User: The target is a sucrose-phosphatase C-terminal domain-containing protein from Microvirga.

Target sequence: MGLDHPLAQAALQEVVDLHAFFETWLCGTVENTHAVFSRLENALGEEFTMVSPSGARLQRPDVIGWLRGAYGTKGKQDPFHIAVVEPELLLLRPPLIILRYIEEQAAGSIVTRRRSTAVFEALAEEGVRWLALHETWISPGS

Starting antibody Fv, with heavy (HC) and light (LC) chains each numbered sequentially: VH: QVQLVQSGAEVKKPGASVKVSCKASGYNLNGANTHWVRQAPGQGLEWMGYIFAAMDYEKYNEKFKGKATMTSDTSASTAYMELSSLRSDDTAVYYCARDKFGDNRLYYWGQGTTVTVSS VL: DIVMTQSPSTLSASVGDRVTITCKASQSVSDHLAWYQQKPGKAPKLLISDASSLQSGVPSRFSGSGSGTEFTLTISSLQPDDFATYFCQQNLRAPYTFGQGTKLEIK

Modelled complex:
């Protein structure tokens, strides 16, 4: 696996940390301020792009704008949780890191899963920046 | 220019269901929520919920959970709202509306779809 | 749910009058408030977002003010085309509730 490499660990930690942020943001358990939201803005490269699990192409402004507006839309009626599982290193050629993982979301009794391939750029000091993300739905029960 | 065109008026009997469509055209809409708003005859506006098609992400007004089901077809640039177990008090005009970048400000509105439920 | 209460429910005024419509929120919505105009048989039209930001193409006689729990829509010199029903809406927290509406009748 090669996940032991320091850069691979930095990218994996960023995946885990950003998804923990998404959970608290969507549940409204952190303050709705620009300072708090800047965690996402600072994480995404200027030309960040993604393909959503539905196949939609989203540019950086689409992702940022949508997540900003989705504050507090989860966790009131049903518990909401995001977990990152089954990480693997696909490529490590500094400054590029490519990870694949599964994102699980639980909203009450409903569980969804998506397989994500994420591309990172290592920063001069410790840390990584998201360059691209491609997600695909995993069929229920697989 | 962004346009939202809704399906035509429907007359239904109690207990039936209806599916209203909202087709979007214009520049990049991938980053927008599609909202649904109800207006009963002579009444005000009620926000029913939204769908973000890119993530299959939905937020319902609790009042309409179980009554309304919001879906989308990204390849057709079309959102749908289905109303089930129709009752006479579901008689209303149903609007779709779109924001920009998920900001929940309703810049663009469909023309409305009148749903009439009568025996 | 945040309850939005408009006053008055109906307003009669003459062309040229200054008209003010009030919207109160049951809890603070900061500046996350919009105003819509709806003419009979038509979809609503967004006039003002963020309490005071006038939308492109909306006449400058329309203005909005307020923050927190109290907001006003002002028409500085009423025109015949302003006959409509006006709604406020908060968009801070779902459900994004509307006020009950204010019908503006012109004499």
């Amino acid at each position: 696996m090669g996940l032991d490499h320091p850069l691979a660990q930095a990218a994996l930690q960023e995946v885990v940390d950003l998804h923990a942020f998404f959970e608290t943001w969507l549940c409204g358990t952190v303050e709705n301020t620009h300072a708090v939201f800047s965690r996402l803005e600072n994480a995404l490269g200027e030309e960040f792009t993604m393909v959503s699990p539905s196949g939609a192409r989203l540019q950086r402004p689409d992702v940022i704008g949508w997540l900003r507006g989705a504050y507090g839309t989860k966790g009131k009626q049903d518990p909401f949780h995001i977990a990152v599982v089954e990480p693997e290193l696909l490529l490590l050629r500094p400054p590029l890191i490519i990870l694949r993982y599964i994102e699980e979301q639980a909203a009450g009794s409903i569980v969804t899963r998506r397989r994500s391939t994420a591309v990172f750029e290592a920063l001069a000091e410790e840390g990584v920046r998201w360059l691209a993300l491609h997600e695909t739905w995993i069929s229920p029960g697989s | 220019q962004v346009q939202l065109v809704q399906s035509g008026a429907e007359v239904k009997k109690p207990g039936a269901s209806v599916k209203v469509s909202c087709k979007a055209s214009g520049y990049n809409l991938n980053g927008a929520n599609t909202h649904w708003v109800r207006q009963a005859p002579g009444q005000g506006l009620e926000w029913m919920g939204y769908i973000f098609a890119a993530m299959d992400y939905e937020k319902y007004n609790e009042k309409f959970k179980g009554k309304a089901t919001m879906t989308s077809d990204t390849s057709a640039s079309t959102a749908y709202m289905e109303l089930s177990s129709l009752r006479s008090d579901d008689t209303a005009v149903y609007y779709c509306a779109r924001d920009k970048f998920g900001d929940n400000r309703l810049y663009y509105w469909g023309q409305g779809t009148t749903v009439t439920v009568s025996s | 749910d945040i309850v939005m209460t408009q006053s008055p429910s109906t307003l009669s005024a003459s062309v040229g009058d200054r008209v003010t419509i009030t919207c109160k929120a049951s809890q603070s919505v900061s500046d996350h408030l919009a105003w819509y105009q709806q003419k009979p048989g038509k979809a609503p039209k967004l006039l003002i977002s963020d309490a005071s930001s006038l939308q492109s193409g909306v006449p400058s006689r329309f203005s909005g003010s307020g923050s927190g729990t109290e907001f006003t829509l002002t028409i500085s010199s009423l025109q015949p085309d302003d006959f409509a029903t006006y709604f406020c809406q908060q968009n801070l927290r779902a459900p994004y509730t509307f006020g009950q509406g204010t019908k503006l009748e012109i004499k």

Expert: All structures and outcomes here are computed predictions, untested by experiment.

User: What does HC N33S/G102L do?

Expert: It ranks far worse than the start. HC N33 in CDR-H1 originally hydrogen-bonds to target W66, while HC G102 in CDR-H3 grazes target G65, W66 and G69. The variant cannot be placed reliably. Leucine may crowd that target helix, but its effect is inseparable from the serine's.

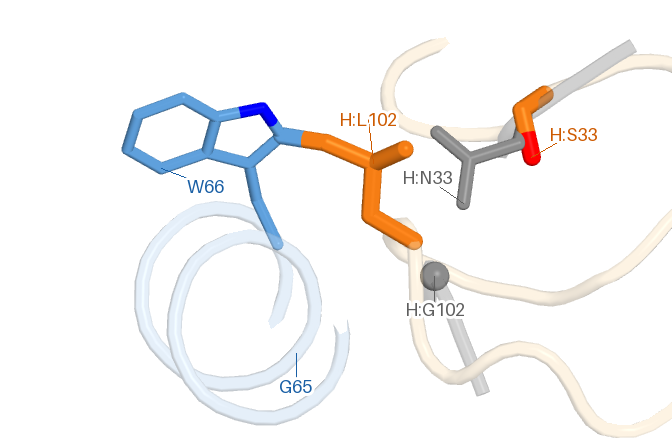
HC N33S/G102L beside target G65 and W66, with old side chains gray, new ones orange and target residues blue. Each close-up shows one of several predicted models, with close polar atoms joined by dashes; the text counts only contacts that most of the models share.

User: And HC N30D/N33P?

Expert: This is a large predicted loss. The two asparagines hydrogen-bond to the target's R57 backbone and W66, respectively, and neither replacement holds a contact. The antibody shifts, and HC A53 and A54 lose their backbone bonds to target S54. Proline may distort CDR-H1.

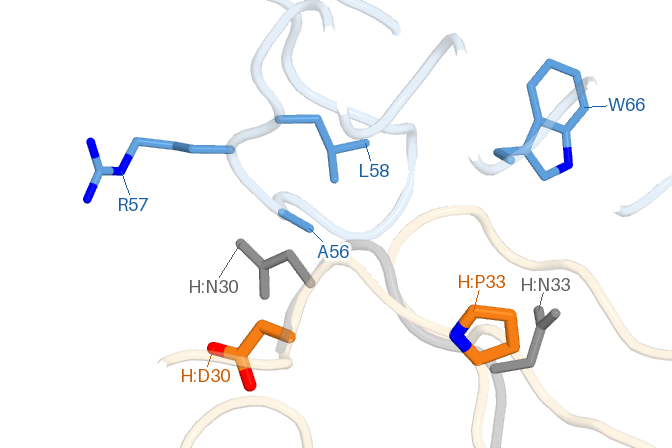
HC N30D/N33P with target A56, R57, L58 and W66.

User: How about HC N30Q/N104L?

Expert: The modelled interaction gets much weaker, so the start remains the running best. The longer HC Q30 only brushes target A56 to L58, without the bond to R57. In CDR-H3, HC L104 rests against target G69 but lacks the amide that bonded to its backbone. Losing these polar links may outweigh the added packing.

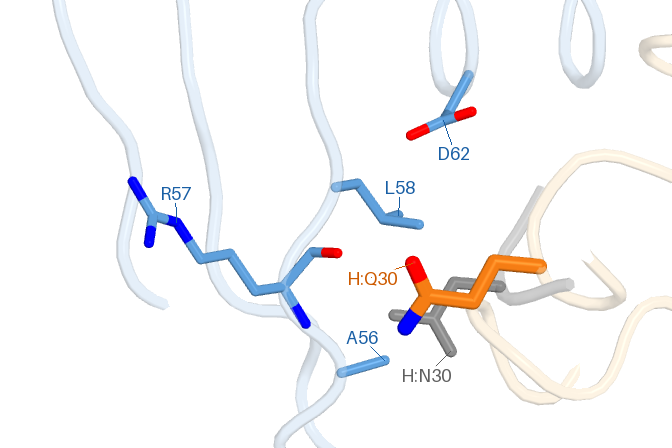
HC N30Q near target A56, R57, L58 and D62.

User: What about HC A32K with LC S30N?

Expert: This variant ranks better and becomes the running best, carrying both edits forward. HC A32 has no lasting contact, whereas lysine reaches from CDR-H1 to form a salt bridge with target D62. LC position 30 engages the target neither before nor after, so the charge pair is the likelier cause, though it is not isolated.

Elsewhere, HC Y50 gains a bond to the target G69 backbone and HC M55 settles against target L58 and W66, while HC N30, N33 and A53 lose hydrogen bonds.

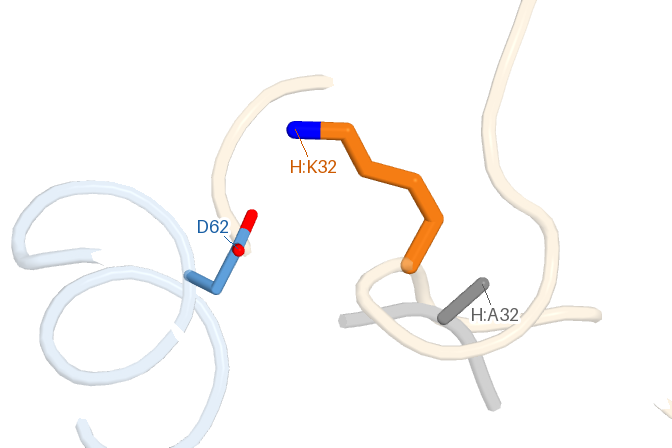
HC A32K and target D62.

User: How does HC Y50E/F52N/Y57M compare with that?

Expert: It is a much poorer predicted binder. Three CDR-H2 aromatics go at once: Y50 bonds to target G69, F52 lies against target L58 and W66, and Y57 contacts target W66, A70 and K74 while bonding to T73. No dependable binding arrangement emerges, plausibly because the replacements cannot cover this largely nonpolar surface as rings do.

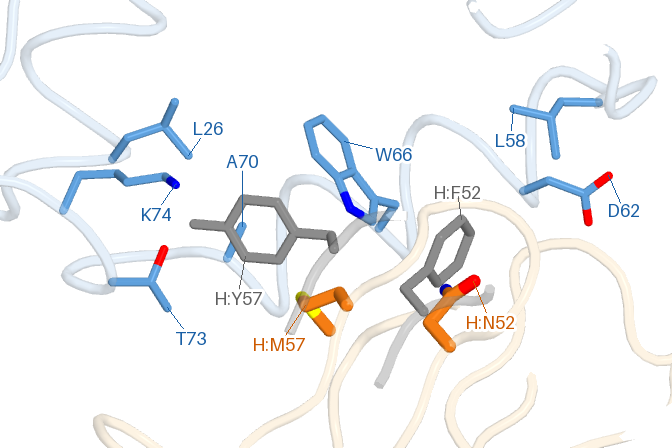
HC F52N/Y57M among target L58, W66, A70, T73 and K74.

User: What happens with HC N104S and LC R93Y?

Expert: The pair is computed to be strongly unfavorable. The shorter HC S104 loses the bond to target G69. In CDR-L3, R93 hydrogen-bonds to the target's G28 backbone and Y71 and lies along that ring, whereas tyrosine merely skims Y71. Arginine's reach and hydrogen-bond donors seem suited here, although either edit could drive the loss.

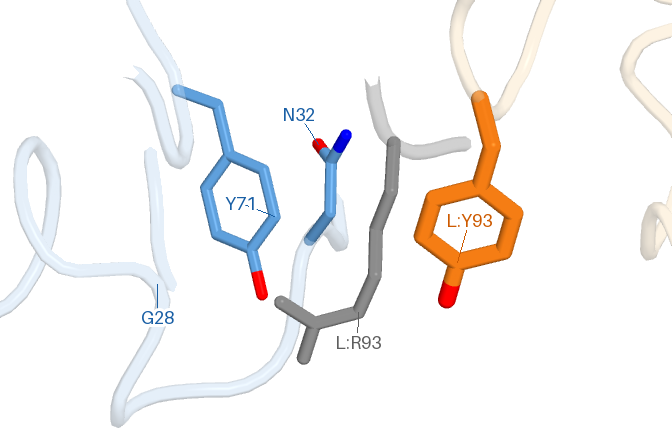
LC R93Y with target G28, N32 and Y71.

User: And HC M55E/Y57F/E58T?

Expert: It ranks far below the running best. HC M55 nestles among target M50, S52, L58 and W66. Glutamate retains only W66 of these and forms a salt bridge with target R114, but also approaches target E135, whose like charge may offset that attraction. HC F57 touches target T73 and K74 but has no hydroxyl to bond with T73. HC position 58 makes no stable contact either way.

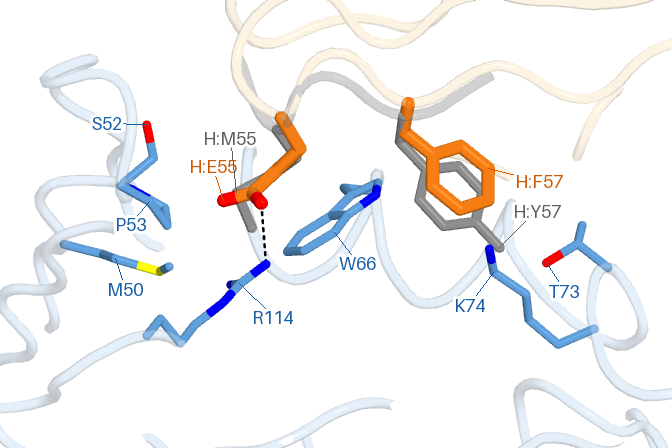
HC M55E/Y57F with target M50, W66, T73, K74 and R114.

User: What comes of HC Y50H/K59Q with LC Y96S?

Expert: The modelled interaction gets weaker. HC H50 and Q59 still touch target G69 and T73, respectively, but no longer hydrogen-bond to their backbones. LC S96 loses tyrosine's bond to target G69, and bonds from HC Y57, HC N104 and LC R93 also disappear. Together, the edits appear to loosen a network around the end of the target helix.

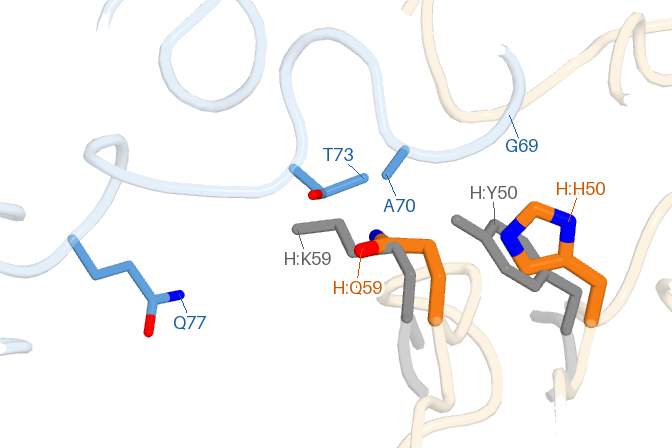
HC Y50H/K59Q beside target G69, A70, T73 and Q77.

User: How does HC F52T with LC R93A fare?

Expert: The predicted loss is large. HC T52 keeps phenylalanine's contact with target W66 but not L58, and LC A93 loses arginine's hold on target G28 and Y71. Both replacements are probably too short to span their sites, though their shares of the loss are unknown.

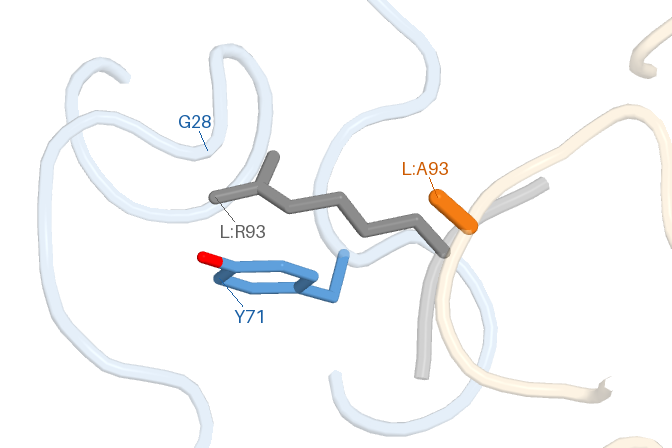
LC R93A with target G28 and Y71.

User: What about HC N30V/M55T with LC Y96S?

Expert: This variant ranks far worse. HC N30 only grazes target A56 in the running best, but HC M55 fills the patch around target M50 and W66, and LC Y96 bonds to target G69. The new placement is too uncertain to read contacts from. Short, branched threonine may fill methionine's space poorly.

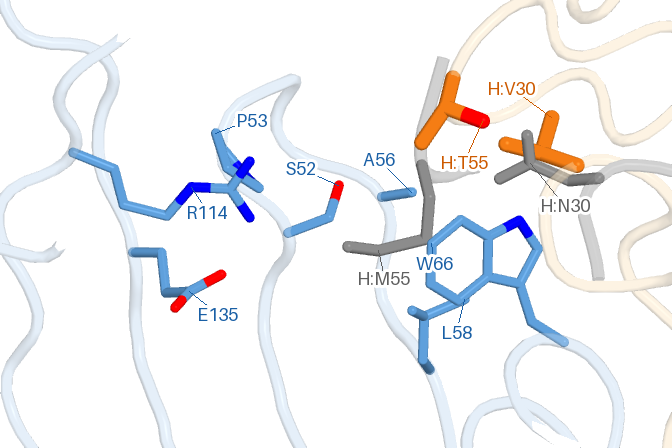
HC N30V/M55T near target S52, A56, L58 and W66.

User: And HC Y50V/Y57P?

Expert: That is computed to be highly unfavorable. The tyrosines hydrogen-bond to target G69 and T73, which neither new side chain can do, and the prediction settles on no trustworthy complex. Lost aromatic surface and a proline constraint on CDR-H2 could both contribute.

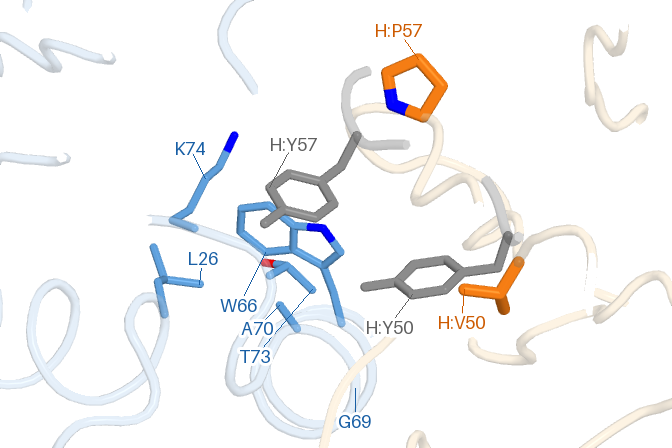
HC Y50V/Y57P with target W66, G69, A70, T73 and K74.

User: What does HC N33L/M55Q/Y57K give?

Expert: A much poorer predicted binder. HC N33 has only glancing contacts with target G65 and G69, whereas HC M55 and Y57 both press against target W66. The variant has no reliable docking position. Putting a polar amide and a charge beside that tryptophan is a plausible cause.

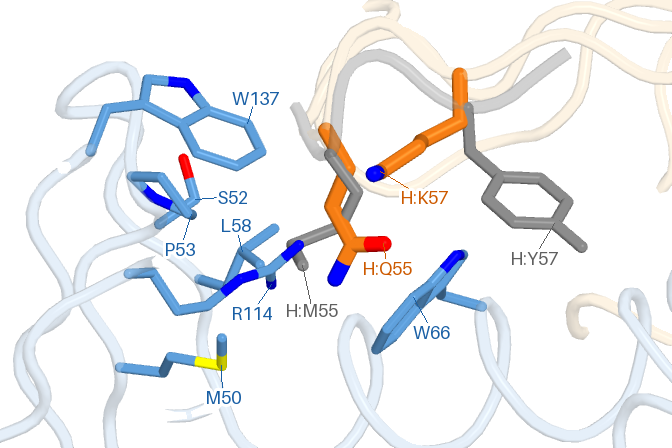
HC M55Q/Y57K, laid onto the earlier design's pose, with target M50, S52, L58 and W66.

User: How about HC A54H with LC R93Y?

Expert: The modelled interaction becomes far weaker. HC A54 fits against target L58 and bonds through its backbone to target S52. Histidine meets target A56 instead, and neighboring HC F52, M55 and D56 lose contacts, suggesting that its bulk displaces the loop. LC Y93 lies against target Y71 without arginine's hydrogen bonds, which may add to the loss.

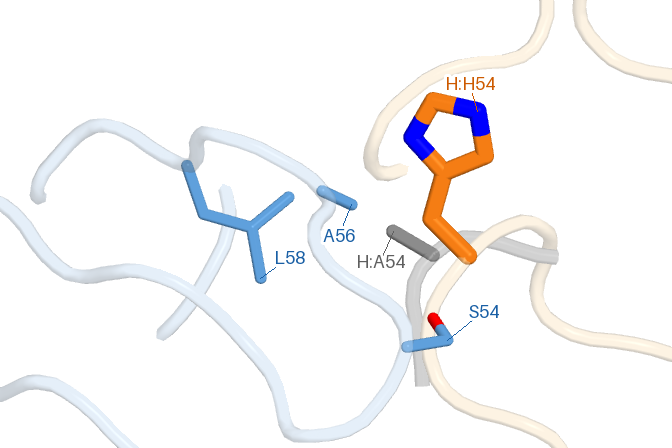
HC A54H beside target S54, A56 and L58.

User: What happens with LC N91Y/Y96W?

Expert: It ranks about the same, and the running best stays. LC N91 has no persistent contact, and tyrosine just brushes target N32. LC W96 gives up the bond to target G69 for light contact with G69, Y71 and T73. That bond therefore seems dispensable, at least when a large ring remains.

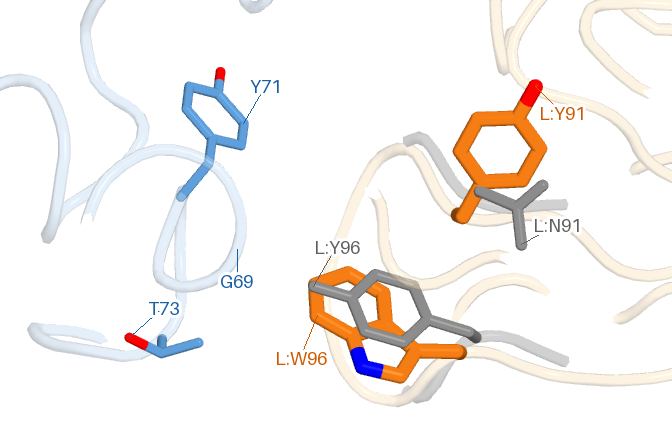
LC N91Y/Y96W with target G69, Y71 and T73.

User: And HC Y57H/G102E with LC L92W?

Expert: This brings a large predicted loss, which contacts at the edited positions do not explain. HC H57 keeps tyrosine's partners, HC E102 keeps the backbone bond to target G69 while adding contact with G65 and R68, and LC W92 meets target N32 as leucine does. Hydrogen bonds lost elsewhere, from HC Y50, D56 and K59, may matter.

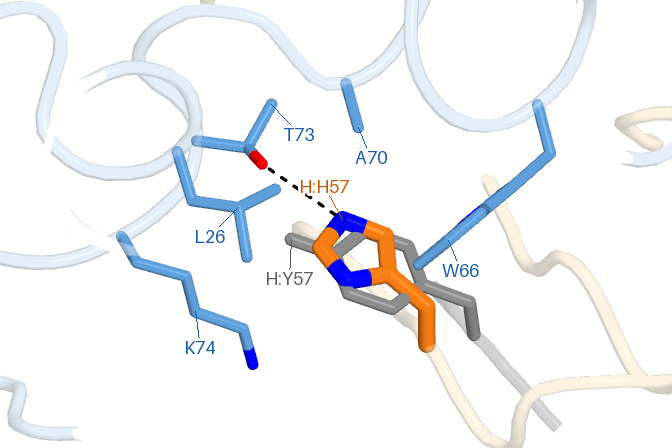
HC Y57H among target W66, A70, T73 and K74.

User: What about LC L92Y/A94V/Y96W?

Expert: The modelled interaction gets stronger, and this becomes the running best. LC L92 simply rests against target N32. Tyrosine keeps that contact, hydrogen-bonds to target E31 and adds backbone-mediated bonds with N32. LC V94 lightly touches target G72 and T73, where alanine has no stable contact, and LC W96 again gives up the bond to target G69. A better polar match at LC position 92 is the likeliest explanation, but no variant isolates it.

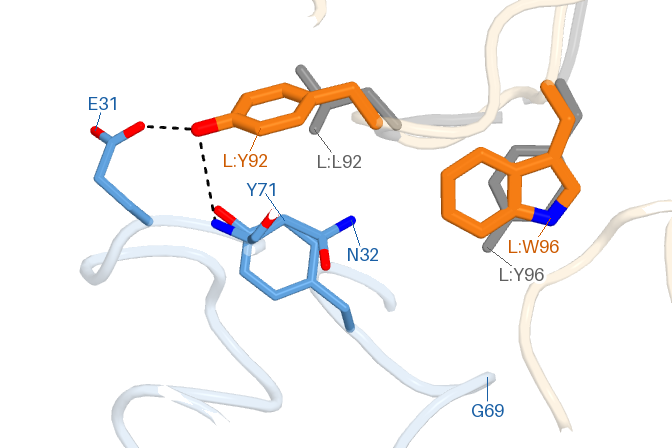
LC L92Y/Y96W with target E31, N32, G69 and Y71.

User: How does HC M55E/N104P do on that background?

Expert: It ranks worse and is not kept. HC E55 again trades most of methionine's packing for a salt bridge to target R114, close to the negative E135. HC P104 touches target R68 but loses asparagine's bond to G69. Backbone bonds from HC F101 and G102 also vanish, suggesting that proline reshapes CDR-H3.

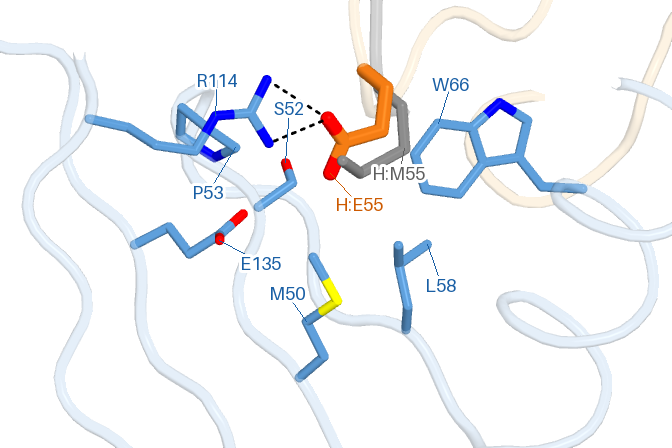
HC M55E with target M50, L58, W66, R114 and E135.

User: Which design is best overall, and what does this target want?

Expert: The best carries HC A32K and LC S30N/L92Y/A94V/Y96W. It ranks far better than the start, with a confidently predicted interface.

Its sequence: VH: QVQLVQSGAEVKKPGASVKVSCKASGYNLNGKNTHWVRQAPGQGLEWMGYIFAAMDYEKYNEKFKGKATMTSDTSASTAYMELSSLRSDDTAVYYCARDKFGDNRLYYWGQGTTVTVSS VL: DIVMTQSPSTLSASVGDRVTITCKASQSVNDHLAWYQQKPGKAPKLLISDASSLQSGVPSRFSGSGSGTEFTLTISSLQPDDFATYFCQQNYRVPWTFGQGTKLEIK

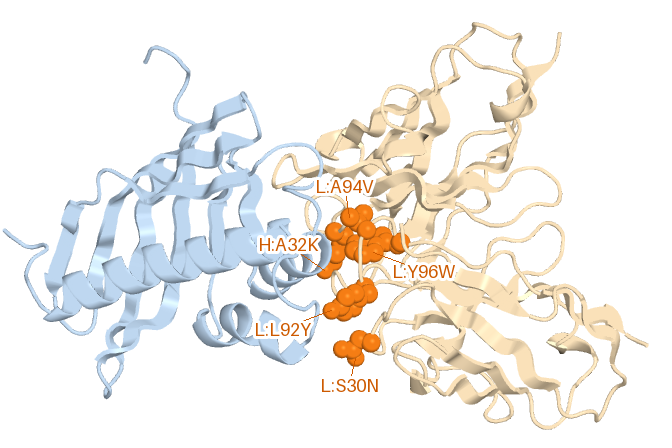
The final complex, with the target pale blue, the binder pale orange and side chains that differ from the start as orange spheres.

The predictions favor a nonpolar CDR-H2 core over target M50, L58 and W66: aromatic HC F52, small A54 and flexible, uncharged M55, with Y57 extending to target T73. Around it, they favor hydrogen bonds to the target backbone, from HC Y50, G102 and N104 to G69 and from HC K59 to T73. At the edges, they favor a positive HC K32 opposite target D62, a polar aromatic LC Y92 at target E31 and N32, and LC R93 spanning target G28 and Y71, despite the nearby like charge of target K76.

Because every variant combines edits, these preferences are inferences. LC position 96 appears to accept tyrosine or tryptophan. The predictions argue against stripping the CDR-H2 aromatics, enlarging HC A54 or G102, making HC M55 polar or charged, replacing LC R93, or putting proline into the HC contact loops.